Client: The target is ferrous iron transport protein A from Pseudomonadota: MSASNYFRLSALPLNVKCRVAKFGAVPDEEIRRLRDLGLYRGSVASIIASVEEGPLLVAVGDARIAINREIAAEIKVLQTS

The starting antibody Fv is: VH: QVQLQESGPGLVKPSETLSLTCTVSGFSISKYHWHWVRQAPGKGLEWLGVIYLDGVTSYNTPFTSRLTISVDTSKNQFSLKLSSVTAADTAVYYCARADTSLIDHWGQGTLVTVSS VL: EIVLTQSPDFQSVTPKEKVTITCRASQSVDNDLHWYQQKPDQSPKLLIKHATTLESGIPSRFSGSGSGTDFTLTINSLEAEDAATYYCQQSDQYPFTFGQGTKLEIK

Predicted structure:
Amino acid sequence: MSASNYFRLSALPLNVKCRVAKFGAVPDEEIRRLRDLGLYRGSVASIIASVEEGPLLVAVGDARIAINREIAAEIKVLQTS
Amino acid sequence: QVQLQESGPGLVKPSETLSLTCTVSGFSISKYHWHWVRQAPGKGLEWLGVIYLDGVTSYNTPFTSRLTISVDTSKNQFSLKLSSVTAADTAVYYCARADTSLIDHWGQGTLVTVSS
Amino acid sequence: EIVLTQSPDFQSVTPKEKVTITCRASQSVDNDLHWYQQKPDQSPKLLIKHATTLESGIPSRFSGSGSGTDFTLTINSLEAEDAATYYCQQSDQYPFTFGQGTKLEIK
Repeated sequence: MSASNYFRLSALPLNVKCRVAKFGAVPDEEIRRLRDLGLYRGSVASIIASVEEGPLLVAVGDARIAINREIAAEIKVLQTS
Repeated sequence: QVQLQESGPGLVKPSETLSLTCTVSGFSISKYHWHWVRQAPGKGLEWLGVIYLDGVTSYNTPFTSRLTISVDTSKNQFSLKLSSVTAADTAVYYCARADTSLIDHWGQGTLVTVSS
Repeated sequence: EIVLTQSPDFQSVTPKEKVTITCRASQSVDNDLHWYQQKPDQSPKLLIKHATTLESGIPSRFSGSGSGTDFTLTINSLEAEDAATYYCQQSDQYPFTFGQGTKLEIK
């Protein structure tokens, strides 16, 4: 139901765990790349590093994935804690 | 002040390639996503596609085989090429800027007519 | 692909009256639904972003409501300058899609 409030991954503080709920406007090739790296609907993730005007470093299990901020803004998440 | 200006030929022959350039002024194009949208005379708006500065694109399904969007950051420009045009491609073509996924600025549009 | 259906297609309205335009999405777009105004021979202009947020510089007589699949653009106390075609647009996923447009004329 629309009562669920998704956050944009890019908007979460560092080291806050979240669960990927859906992808928004993300090109198909980027969705496939992220899936192959372990980030897909249902994945538990957190931002572990952030460089001003640079990509976010996102932890998914033992994997560390660099994600452009514009793409991260379209990864919709629910906070797990 | 943000300005987007389309330029290119207003008349294109059938089967040839429609080529347009959008010149961005008032800021660097480095933080945004760049879209093309068209509007056939008397009709509604049709989204064509988007390009990110790293070269990643997404094209509307009917155009995947004919459309190329590219960016030239050194000129603060991005462009559209649509191959194998027919009369159905006659439209006003708009370039547009999006902050993340929100289209918030539009060029003034340029009419391209496909005719013999 | 997400289809947006606007209603009505056309409306002739007396100045100062309230106007309501609806947009229905074929599947949920959350709040990623935006409204644009296009006056004759002009490019579209952003009015309402994310379903309910008024864009800077847009008169307060414009408002938006809804989420999910059912959205409404409201113009309280219509002005003559509001004669235009209005489009909803979703940015929930590619391809971006527009509603078919609602043309308002001033009586």

Consultant: All structures and binding effects here are computed rather than measured, and may be mistaken.

Client: Numbering each chain sequentially, with H: for heavy, L: for light and target residues unprefixed, what do L:D32E and L:F96S do?

Consultant: Predicted binding is greatly reduced. In the starting design, L:D32 in CDR-L1 forms salt bridges with R8 and K76, while L:F96 in CDR-L3 rests against A25. Glutamate keeps the charge but may overreach, and serine gives up an aromatic surface. The candidate cannot be placed reliably, and either replacement could be responsible.

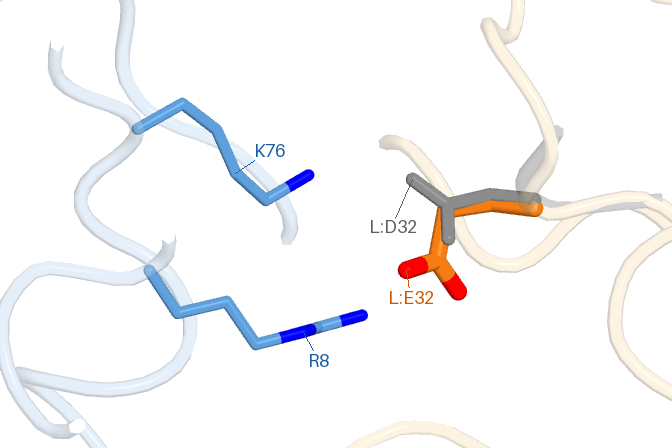
L:D32E is overlaid on the earlier pose near R8 and K76, with the old side chain gray, the new orange and target residues blue. These views use one predicted model apiece and draw its polar contacts as dashes; the text goes by what most predictions agree on, which may be fewer bonds.

Client: What about H:V56A in CDR-H2?

Consultant: It underperforms badly in silico. H:V56 lies against P27 and E29, and with alanine no dependable binding arrangement emerges. A lone methyl group is probably too small to cover the proline ring.

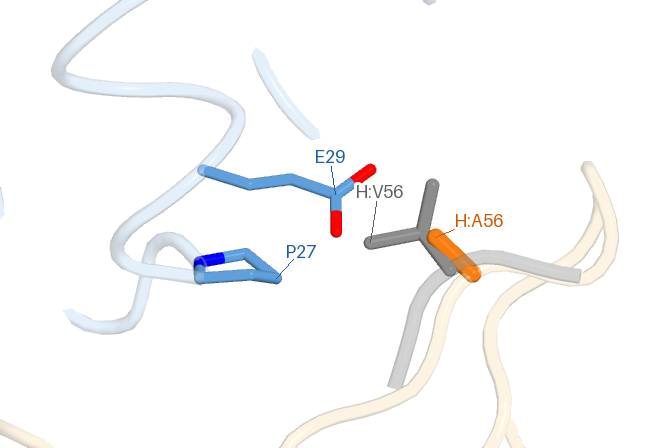
H:V56A is overlaid on the earlier pose beside P27 and E29.

Client: And L:D30S in CDR-L1 with L:S91G in CDR-L3?

Consultant: The pair is predicted to be very damaging. Serine cannot keep L:D30's salt bridge to K22, and glycine may loosen the loop where L:S91 grazes A25. The resulting geometry is uncertain, so both explanations are inferences.

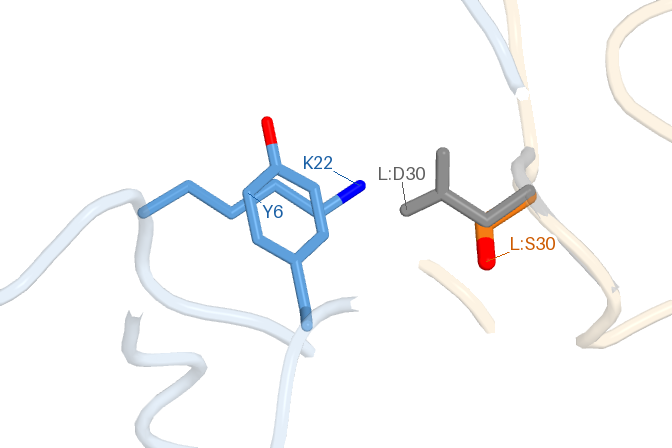
L:D30S is overlaid on the earlier pose near Y6 and K22.

Client: How do H:Y52F and H:V56P in CDR-H2 fare alongside L:D92L in CDR-L3?

Consultant: Predicted binding is sharply reduced. H:Y52 and H:V56 both cover P27, while L:D92 pairs with K22 and shares a backbone hydrogen bond with A25. Leucine removes that charge and proline could distort its loop, but there is no trustworthy complex to check.

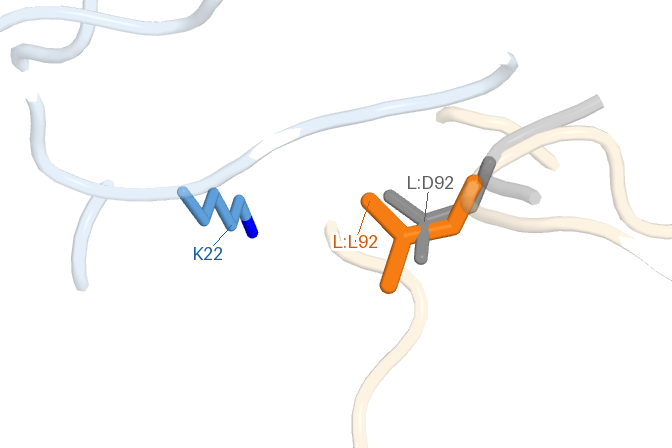
L:D92L is shown with K22.

Client: What happens with H:L53H and H:V56I in CDR-H2, plus H:D99V in CDR-H3?

Consultant: This candidate outperforms the start in silico and becomes the working design. H:H53 brushes E70, where leucine had no stable contact. H:I56 stays against P27 but no longer against E29, and neither residue at H:99 steadily touches the target. The larger isoleucine may suit the proline better, though the contacts single out no replacement.

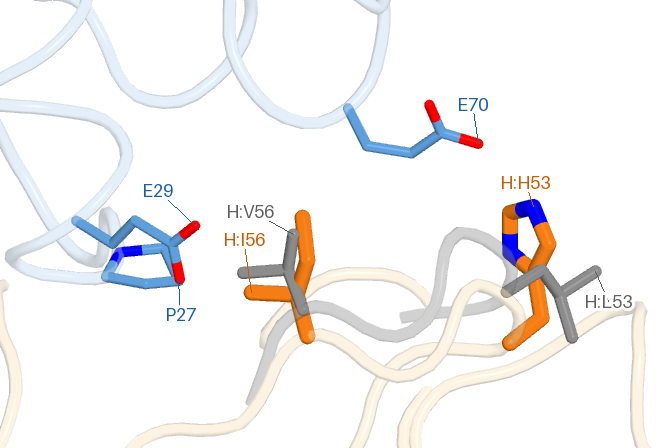
H:V56I and H:L53H appear with P27, E29 and E70.

Client: What does H:Y52F do alone?

Consultant: It underperforms the working design in silico. Tyrosine lies against P27, and phenylalanine against both P27 and I71, so lost packing does not explain it. The missing hydroxyl may matter.

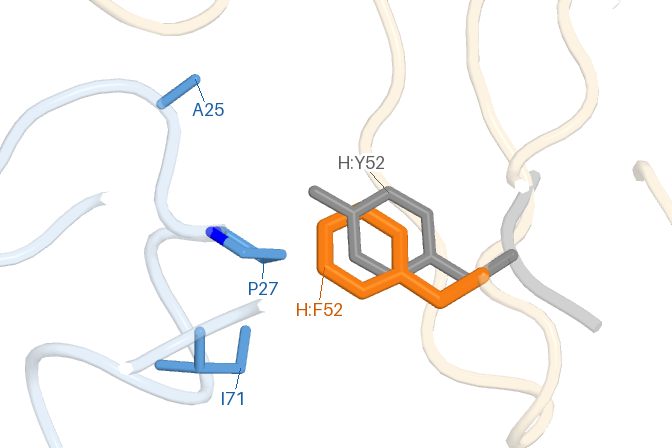
H:Y52F is drawn with A25, P27 and I71.

Client: And L:Q93S in CDR-L3?

Consultant: It is predicted to be tolerated, but is not carried forward. Both residues only skim G24 and A25, suggesting that glutamine's extra length contributes little.

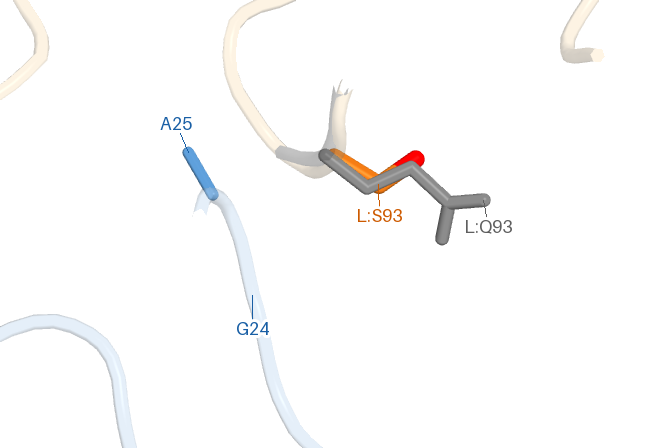
L:Q93S appears beside G24 and A25.

Client: How does H:Y52H compare?

Consultant: Predicted binding is reduced. Histidine still meets P27, as tyrosine does. Taken with phenylalanine, this suggests the site prefers a large ring tipped with a hydroxyl.

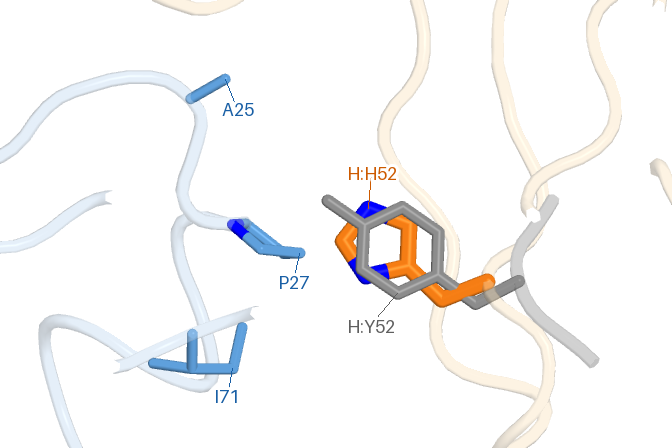
H:Y52H is shown with A25, P27 and I71.

Client: What about H:D54S in CDR-H2?

Consultant: It is predicted to be advantageous and joins the working design. Aspartate lightly touches N68, whereas serine grazes both N68 and E70. Removing a negative charge near E70 plausibly eases repulsion.

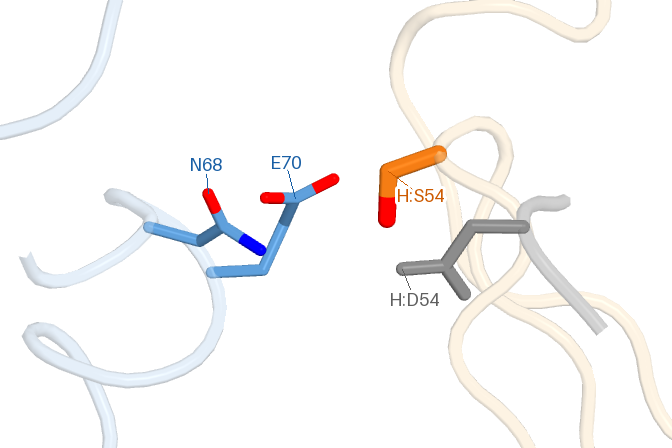
H:D54S is drawn beside N68 and E70.

Client: Suppose we combine L:D32I, L:S91R and L:Y94R?

Consultant: That underperforms severely in silico. In the working design, L:Y94 of CDR-L3 spreads across A25, V26 and P27, while L:D32 and L:S91 just reach K76 and A25, respectively. The candidate has no convincing placement. Two arginines probably suit this nonpolar stretch poorly, and isoleucine also removes an acid near K76.

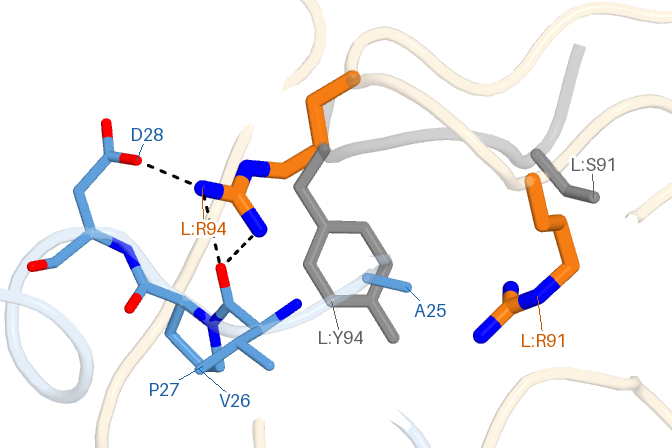
L:Y94R and L:S91R appear with A25, V26, P27 and D28.

Client: And H:Y52F together with L:D92G?

Consultant: Predicted binding is reduced. In the current working design, H:Y52 hydrogen-bonds to A25's backbone and leans on E70 and I71. Phenylalanine contacts P27 and I71 without that bond, which fits a role for the hydroxyl. L:G92 retains the backbone bond to A25 but loses the K22 salt bridge. Both losses may contribute.

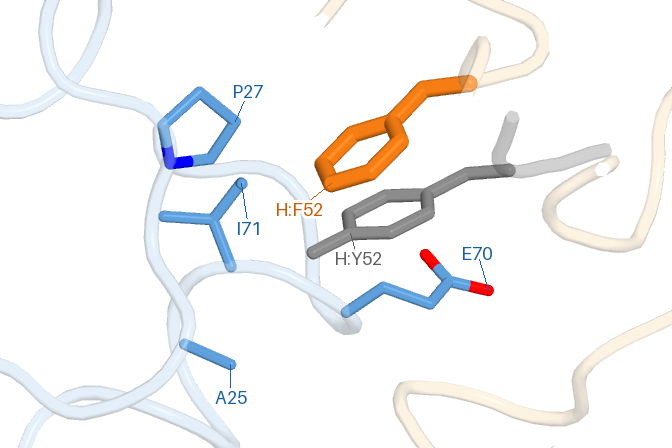
H:Y52F is shown among A25, P27, E70 and I71.

Client: What comes of H:T100N in CDR-H3 with L:Y94K?

Consultant: They are predicted to be highly damaging. The faint contacts at H:100 shift from R8 and E74 to A73 and E74. L:K94 gives up tyrosine's packing against A25 but keeps V26 and P27, adding hydrogen bonds to the G24 and V26 backbones and a salt bridge to D28. Elsewhere, H:H53 settles against E70 and L:Q93 against G24. These gains do not explain the result; perhaps they cannot make up for the aromatic ring.

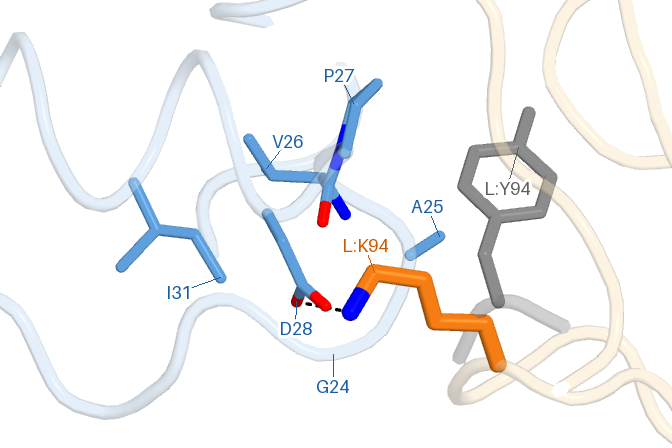
L:Y94K is drawn with G24, A25, V26, P27, D28 and I31.

Client: How about H:S58V in CDR-H2 with L:S91L and L:D92R?

Consultant: Predicted binding is greatly reduced. H:S58 sits against P27 and L:S91 near A25, where bulkier residues might crowd. Arginine replaces K22's acidic partner with a like charge, so repulsion is plausible, though the modelled complex is too uncertain to confirm it.

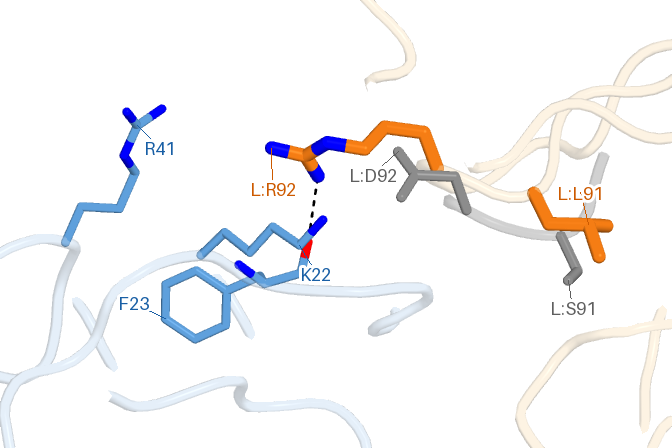
L:D92R and L:S91L appear with K22, F23 and R41.

Client: And H:S58T by itself?

Consultant: Predicted binding is essentially unchanged, and the working design keeps serine. Both residues rest against P27, so an extra methyl group seems to fit without helping.

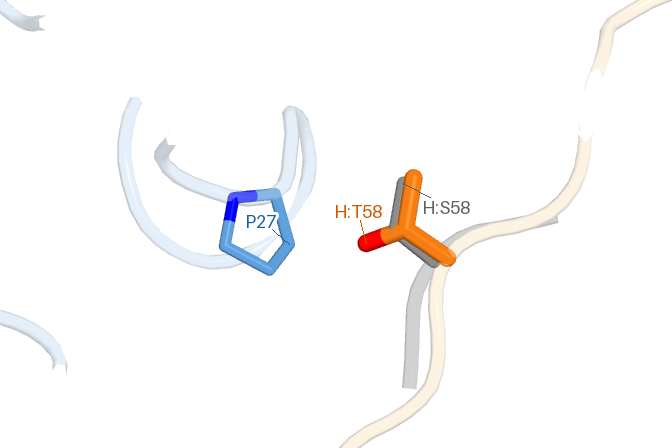
H:S58T is shown beside P27.

Client: What do H:H33V in CDR-H1 and H:T100A do?

Consultant: Predicted binding is greatly improved, and both are kept. H:V33 nestles against E70, which histidine only grazes in the preceding design. H:A100 trades threonine's faint contacts with R8 and E74 for a hydrogen bond from its backbone to E70. Meanwhile H:K31 gains a salt bridge to E53 and H:S101 presses against E74, although H:Y52 loses its packing with E70. Smaller side chains may let the heavy loops seat more closely, but neither replacement can be credited alone.

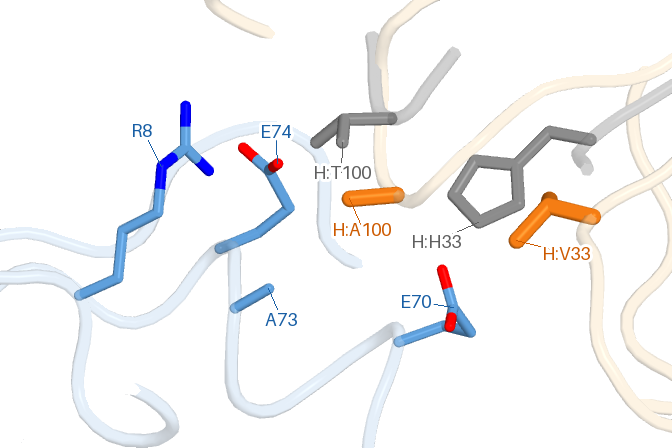
H:T100A and H:H33V appear with R8, E70, A73 and E74.

Client: Which design is best overall?

Consultant: The one carrying H:H33V, H:L53H, H:D54S, H:V56I, H:D99V and H:T100A, which far outperforms the start in silico and has a confidently modelled interface: VH: QVQLQESGPGLVKPSETLSLTCTVSGFSISKYVWHWVRQAPGKGLEWLGVIYHSGITSYNTPFTSRLTISVDTSKNQFSLKLSSVTAADTAVYYCARAVASLIDHWGQGTLVTVSS VL: EIVLTQSPDFQSVTPKEKVTITCRASQSVDNDLHWYQQKPDQSPKLLIKHATTLESGIPSRFSGSGSGTDFTLTINSLEAEDAATYYCQQSDQYPFTFGQGTKLEIK

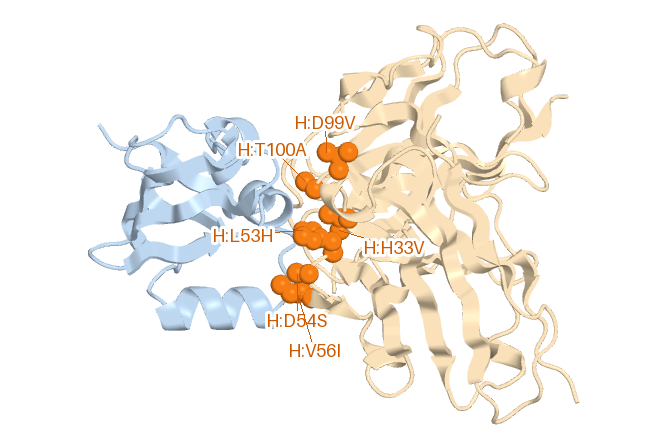
The final complex shows the target in pale blue and the binder in pale orange, with side chains that differ from the start as orange spheres.

Client: What does this target want from a binder?

Consultant: The predictions favor light-chain acids facing the target's basic residues: L:D30 and L:D92 for K22, and L:D32 for R8 and K76. Over the nonpolar stretch from A25 to P27, they favor aromatic rings at L:94 and L:96, tyrosine at H:52 and a branched hydrophobic residue at H:56. Around acidic E70 and E74, they favor small, uncharged residues at H:33, H:54 and H:100, with H:S101 hydrogen-bonding to E74 and H:K31 reaching E53.

They argue against shrinking H:56 to alanine or exchanging H:Y52 for phenylalanine or histidine. Removing the light-chain acids or putting positive charges into CDR-L3 also looks unfavorable, though that evidence comes only from combined replacements.